# A minibinder against the fructose-specific PTS subunit IIA

The target was the PTS system fructose-specific transporter subunit IIA from Acholeplasma.

Target sequence: MKLLQLEHIEFDVTVENKDALFTYLANKLYDLNRVTGANEIKEALLKREKDISTGVGDGIGIPHTKDSSVLFPTVLYLRLKEVVPYEALDGISVKDVFCIVMPTSYNKEHLVILSKIAQALLDETKAKLIRTEENKEVVFEALKKEIMSVWN

Starting minibinder: QEEEEEEEEEEEFLLLLTFEALSKLIERWAEEEEEEDDDDDDEIEELFEYMLQRVLRLFFQRRRQ

Computed backbone of the complex, before any changes:
């Protein structure tokens, strides 16, 4: 099972609020057979989010967790149709979601994936391509290039 | 005004250098093979994770329009 596949990328996603976003992520992971239970992975993502919010500004959220419900390392990328309030204290809203879930049998690999995504987002040219390109296959190849260079 | 612009450019440059250094430290640390139940490794993992998010937040704060 590959870390990133074309069906892990969704455009024009509509969710009403942050809780609905995490429900959407969990159901997507479950429907893709990446996790053993939608409720379990949602709770894990929310538990990680409560520790310190994964909203990083510029409309970007990077919800991530390691959990025993995860069967295979997975990255999801969602473009939301409308921004979603994500962290009220800091006034952060999210429109682009990079979700990373990892089995607990993996050690440090989620940090490497996070670092690669961050590197791409700090590069204006790469970020523009990933976040604005309308052709899903082009976005998939661009993102794959960034995060699978260390993941065969 | 020029002095303020120079300080802002210096801060952005330092942030990018900090991010690059952090990314390299994460990659080196991840390449080390260790047992997963080491409590110190969990604390180091959490620290790297928070620092990465913090640097991203600071970088994007500077870019607000």
């Amino acid at each position: 099972m590959k870390l990133l596949q074309l069906e892990h990328i969704e455009f024009d996603v509509t969710v009403e609020n942050k809780d609905a976003l995490f429900t959407y992520l969990a159901n997507k992971l479950y429907d893709l057979n990446r996790v053993t239970g939608a409720n379990e992975i949602k709770e894990a993502l929310l538990k990680r989010e409560k520790d310190i919010s994964t909203g990083v500004g510029d409309g970007i959220g990077i919800p991530h967790t390691k959990d025993s419900s995860v069967l295979f390392p997975t990255v999801l990328y969602l473009r939301l149709k409308e921004v979603v309030p994500y962290e009220a204290l800091d006034g952060i809203s999210v429109k682009d979601v990079f979700c990373i879930v990892m089995p607990t049998s993996y050690n440090k690999e989620h940090l490497v994936i996070l670092s690669k995504i961050a590197q791409a987002l700090l590069d204006e040219t790469k970020a523009k391509l990933i976040r604005t390109e309308e052709n899903k296959e082009v976005v998939f190849e661009a993102l794959k290039k960034e995060i699978m260079s260390v993941w065969n | 005004q020029e002095e303020e612009e120079e300080e802002e450019e210096e801060e952005e440059f330092l942030l990018l250098l900090t991010f690059e250094a952090l990314s390299k430290l994460i990659e080196r640390w991840a390449e080390e093979e260790e047992e997963e139940d080491d409590d110190d490794d969990d604390e180091i993992e959490e620290l790297f994770e928070y620092m990465l998010q913090r640097v991203l937040r600071l970088f994007f704060q500077r870019r607000r329009q």

All structures and outcomes here were computed, and none was confirmed by experiment.

## Contacts along the two binder helices

Introducing F19Y, A30G, E36T and Y50L into the binder decreased its predicted affinity. F19 had rested against the target's A118, Q119 and L122, and A30 against its K108, while Y50 had hydrogen-bonded to its D51. The variant could not be placed reliably, so the cause remained open.

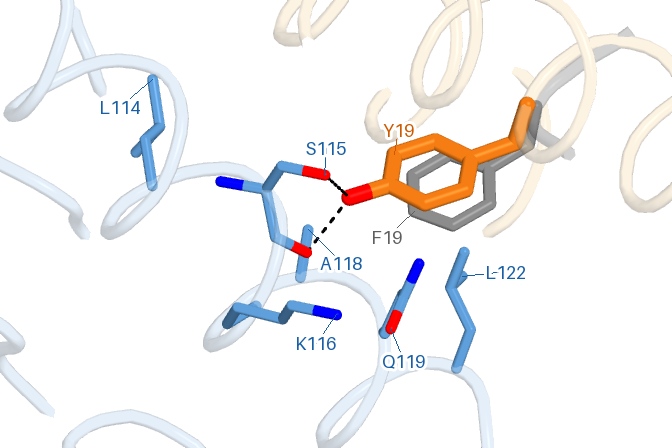
F19Y near target A118, Q119 and L122, with the old side chain gray, the new one orange and target residues blue. The close-ups each come from a single predicted structure, whose polar contacts are dashed; some don't hold up in repeat predictions, and the text doesn't count them.

With A30V and F48E, the modelled grip loosened sharply. Binder A30 had lain against target K108, and F48 had only grazed target L111. Again no dependable binding mode emerged. Replacing an aromatic ring with a charge may have disturbed the binder's own packing, though the two changes were not separated.

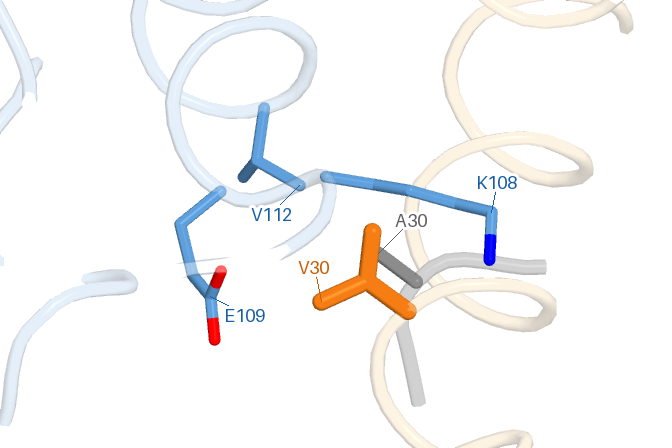
A30V beside target K108, E109 and V112.

The variant carrying W29Y, Y50N, L56I and F59D was predicted to bind less tightly than the baseline, still the starting design. Y29 preserved the tryptophan's contacts, but N50 lost the hydrogen bond to target D51, and I56 no longer reached target L122. D59 set a carboxylate against that same leucine, probably a poor partner for a nonpolar surface.

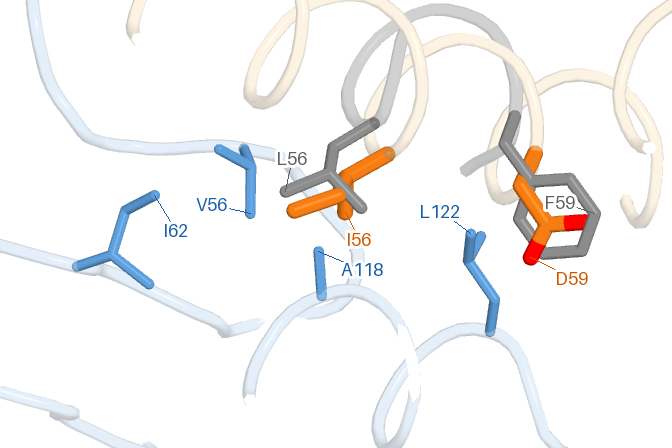
L56I and F59D with target V56, A118 and L122.

The computed outcome of Q53L alone was a gain in binding, and this variant became the baseline. The glutamine had hydrogen-bonded to the target's R48 and S53 backbone and packed against its T54, V56 and I62, whereas leucine only brushed the surface. Those contacts did not explain the gain. Possibly the hydrogen bonds had not repaid the cost of stripping water from the amide.

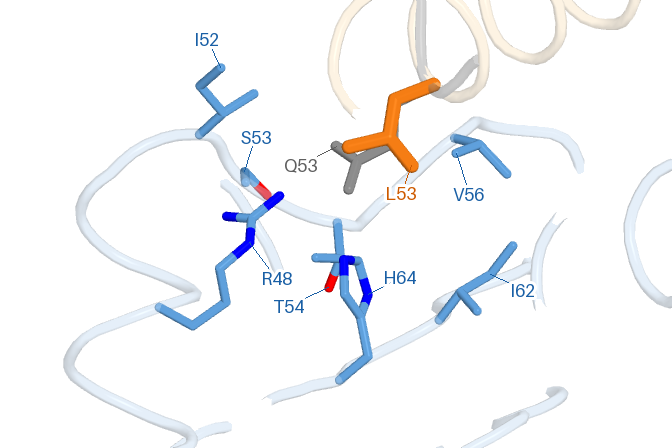
Q53L among target R48, S53, T54, V56 and I62.

## Around target L122 and the V56 loop

For F19R with E27D, the model gave severely impaired binding. R19 touched target L122 and hydrogen-bonded to its backbone, but gave up the ring's contacts with target A118 and Q119. D27 lacked the salt bridge to target K116, and binder I26 moved from target L111 and V112 to S115. The first helix seemed to have become less well seated.

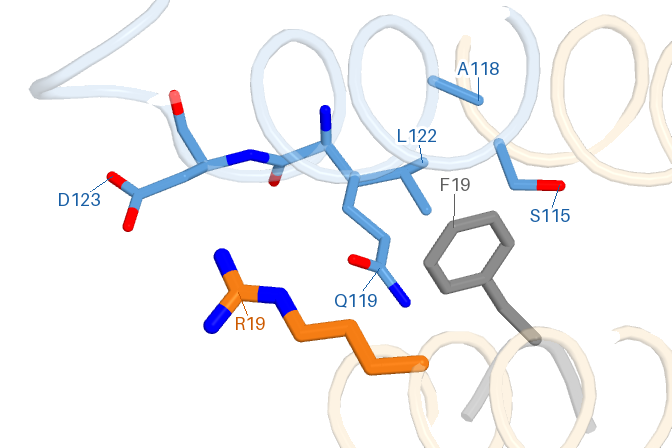
F19R facing target A118, Q119 and L122.

Introducing E10R, F13R, E27D and F59Y increased the predicted affinity, and all four were carried forward. This time D27 kept the salt bridge to target K116, which cast suspicion on F19R in the previous step. Y59 lay against target L122 as phenylalanine had, and neither arginine made a lasting contact. The only addition was a close approach of like charges, binder E12 and target E124, so the contacts left the improvement unexplained.

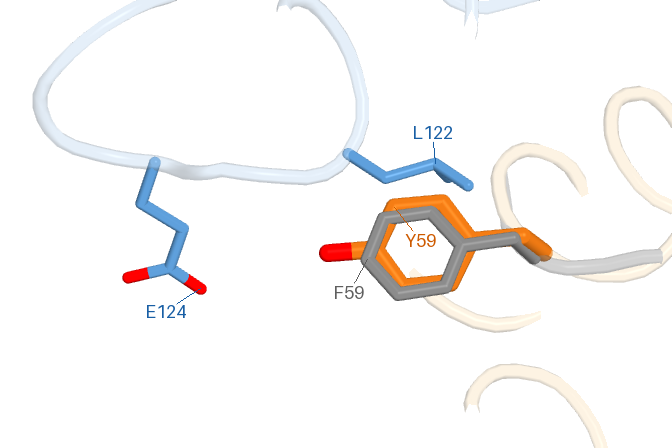
F59Y next to target L122 and E124.

With E49S, Y59R, F60H and R63K, the predicted grip loosened greatly. E49 had formed a salt bridge with target R48 and a hydrogen bond with target H64, while serine managed only a hydrogen bond to the arginine. H60 bonded to the target's V56 backbone but lost its I60 and L121. R59 and K63 kept their partners, target L122 and E124. Lost charge pairing and lost nonpolar packing could both have contributed.

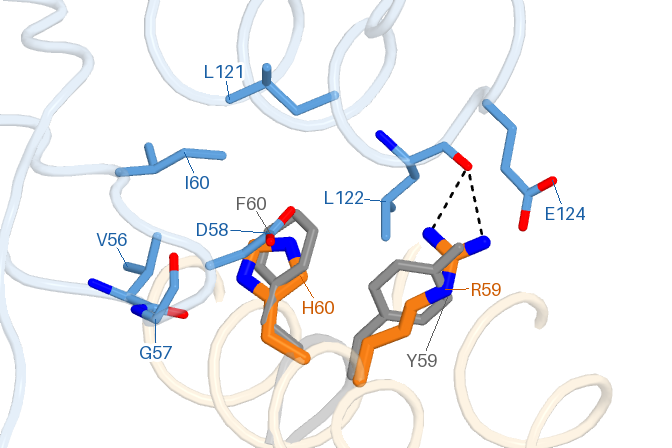
F60H and Y59R with target V56, I60, L121 and L122.

The A30D and F60Y variant was modelled as binding less tightly than the baseline. D30 traded contact with target K108 for V112 and brought its charge near target E109, a likely repulsion. Y60 still covered the target's V56 loop, but hydrogen-bonded to the backbone of target L121 instead of packing against that residue.

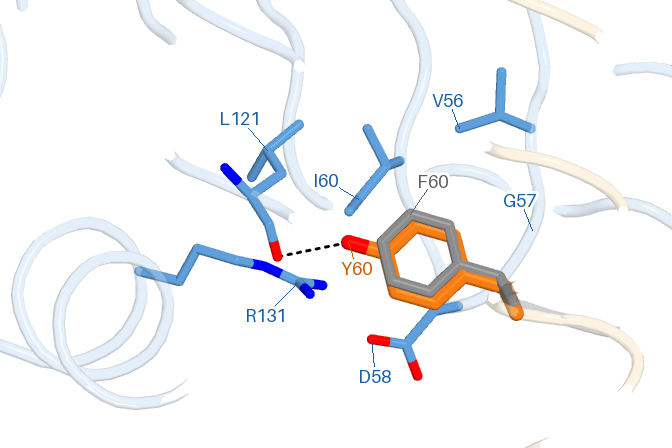
F60Y with target V56, G57, D58, I60 and L121.

## The polar patch at target R48 and the neighbouring helix

The predicted outcome of E32W, D41Y, E49Q and Y50M was a loss of binding. Q49 kept the hydrogen bond to target H64 but, being neutral, could not form the salt bridge with target R48. Binder positions 29, 32 and 34 also lost hydrogen bonds to the target's N107 and K108, and new packing there by Y41 apparently did not compensate. M50 stayed against target I52.

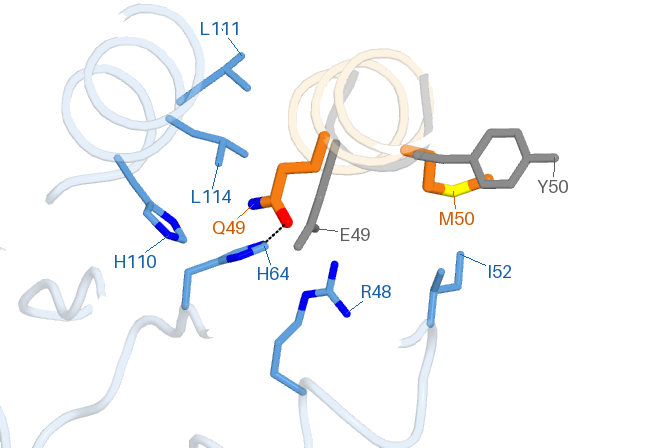
E49Q and Y50M near target R48, I52 and H64.

For F19E, A30V, L47D and L52A, the model returned greatly impaired binding. The binder shifted, and none of the new side chains held a stable contact. F19 had covered the target's A118, Q119 and L122, and L52 its L114 and S115, so this step plausibly removed much of the nonpolar support along that helix.

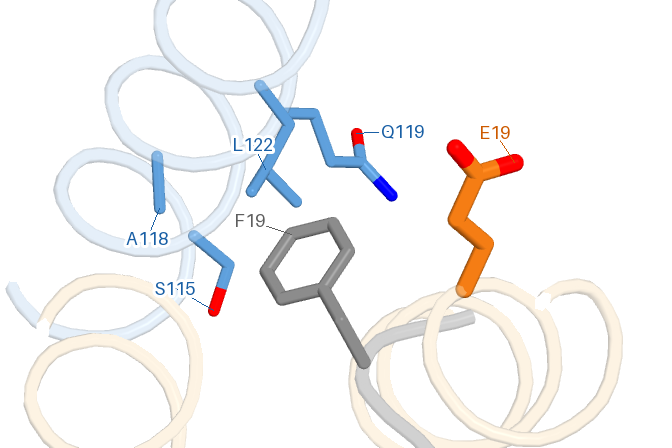
F19E opposite target S115, A118, Q119 and L122.

Introducing E34Y, E49D, Y50I and F60N lowered the expected affinity. D49 retained the links to target R48 and H64, suggesting that a shorter acid could serve, and I50 still met target I52. However, Y34 lost the hydrogen bond to target N107. N60 gained one to the target's V56 backbone but surrendered packing against its V56, I60 and L121.

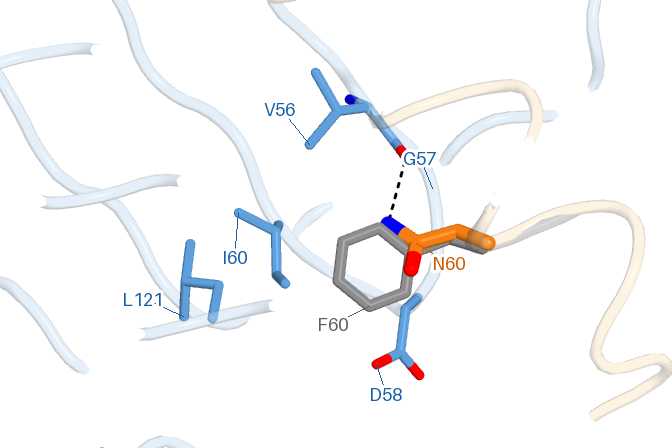
F60N beside target V56, G57, D58, I60 and L121.

## The binder's loop and helical faces

With E36V, the modelled grip neither tightened nor loosened appreciably, and the baseline was retained. Neither side chain at this loop position engaged the target consistently, which fitted the result.

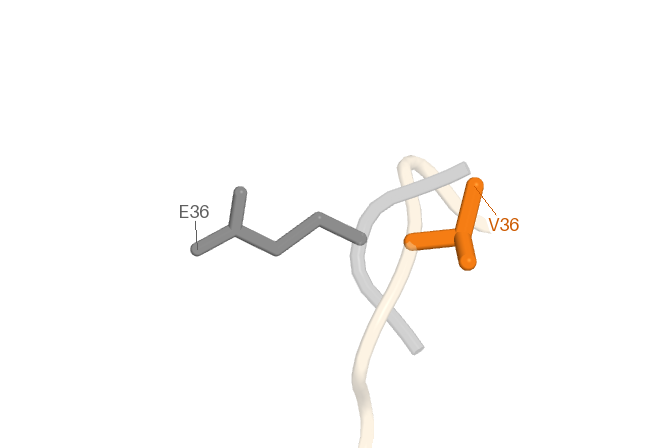
E36V, with no target residue close enough to draw.

The variant with S23K, E45D, R57Y and F60I was predicted to bind less tightly than the baseline. K23 lost the hydrogen bond to target S115. The shorter D45 lost both the salt bridge to target K66 and the hydrogen bond to target H110, suggesting that reach mattered as well as charge. Y57 exchanged polar links to the target's G55 and D90 for contact with its I92, and the new isoleucine missed target I60 and L121.

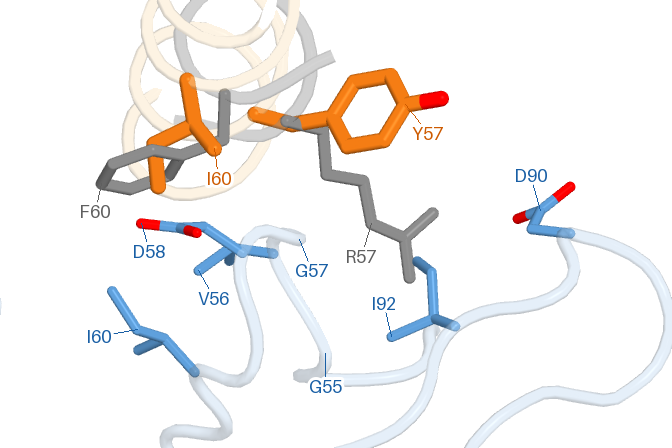
F60I and R57Y with target G55, V56, I60, D90 and I92.

The computed outcome of F19Y, I26H, D27W and E49Q was a large loss of binding. No trustworthy placement emerged, leaving only the old contacts as a guide. I26 had sat on the target's nonpolar L111 and V112, probably an awkward site for histidine, and the acids that paired with target K116 and R48 were both gone.

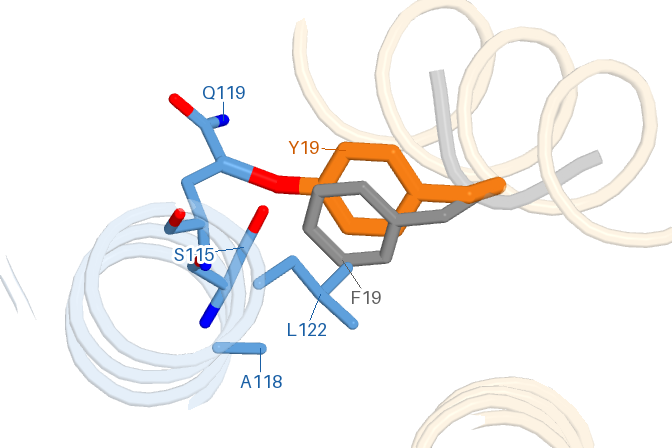
F19Y near target S115, A118, Q119 and L122.

## Positions outside the contact surface

For D42K with R64A, the model gave improved binding, and both changes joined the baseline. Neither position, one near each end of the second helix, made a persistent target contact before or after. Altered charge distribution or helix stability might have helped, but the contacts offered no explanation.

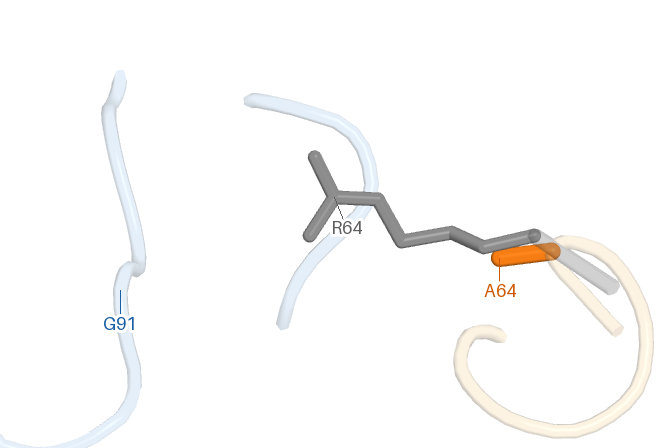
R64A near target G91.

Introducing E4K and L15F decreased the predicted affinity. Both lay in the first helix, and neither the old nor the new side chains held on to the target, so any effect was presumably indirect.

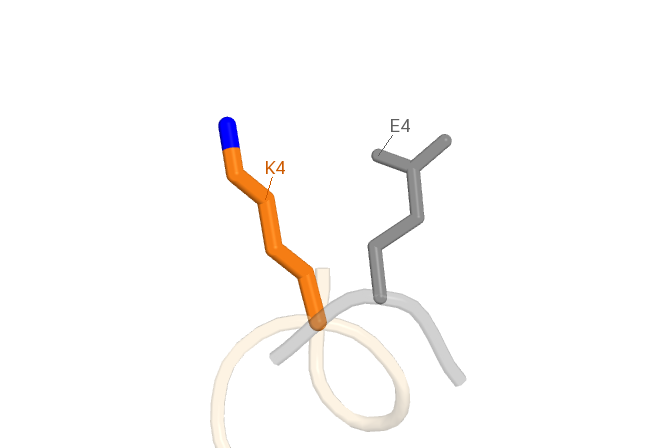
E4K, with no target residue near enough to show.

With L15F alone, the modelled grip also loosened, and the baseline stood. This change was therefore unfavourable even without E4K. Position 15 again had no regular target partner, and the larger ring may instead have perturbed the binder's own packing.

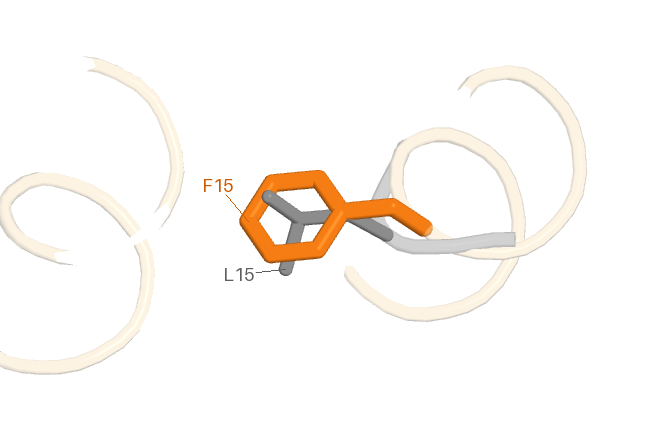
L15F, with no target residue within drawing range.

## The whole interface

The best design combined E10R, F13R, E27D, D42K, Q53L, F59Y and R64A. It was predicted to bind far better than the start, with a confidently modelled interface.

Final sequence: QEEEEEEEEREERLLLLTFEALSKLIDRWAEEEEEEDDDDDKEIEELFEYMLLRVLRLYFQRRAQ

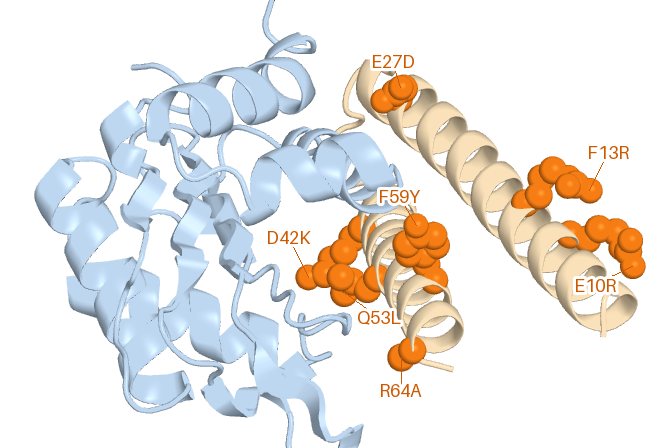
The final complex, with the target pale blue, the binder pale orange and side chains that differ from the start as orange spheres.

The predictions favoured nonpolar cover for the target helix from L111 to L122, supplied by binder L16, F19, I26, W29, L52 and L56 and an aromatic ring at 59. Against the target's V56 loop they favoured F60, supported by R57. At binder position 53, leucine was preferred to glutamine despite its lighter contact.

Around this packing, the favoured designs matched the target's charges. Binder acids at 27, 45 and 49 met target K116, K66 and R48, with glutamate's length apparently useful at 45, and binder R63 met target E124. Binder W29, E32 and E34 added hydrogen bonds to the target's N107 and K108.

The predictions argued against L15F and, less directly, against charge at binder position 19, a neutral residue at 49, or replacing A30 or F60. Those latter changes always came with others, so their individual costs remained inferences. Variants that traded nonpolar packing for a new hydrogen bond to the target's backbone repeatedly fared worse.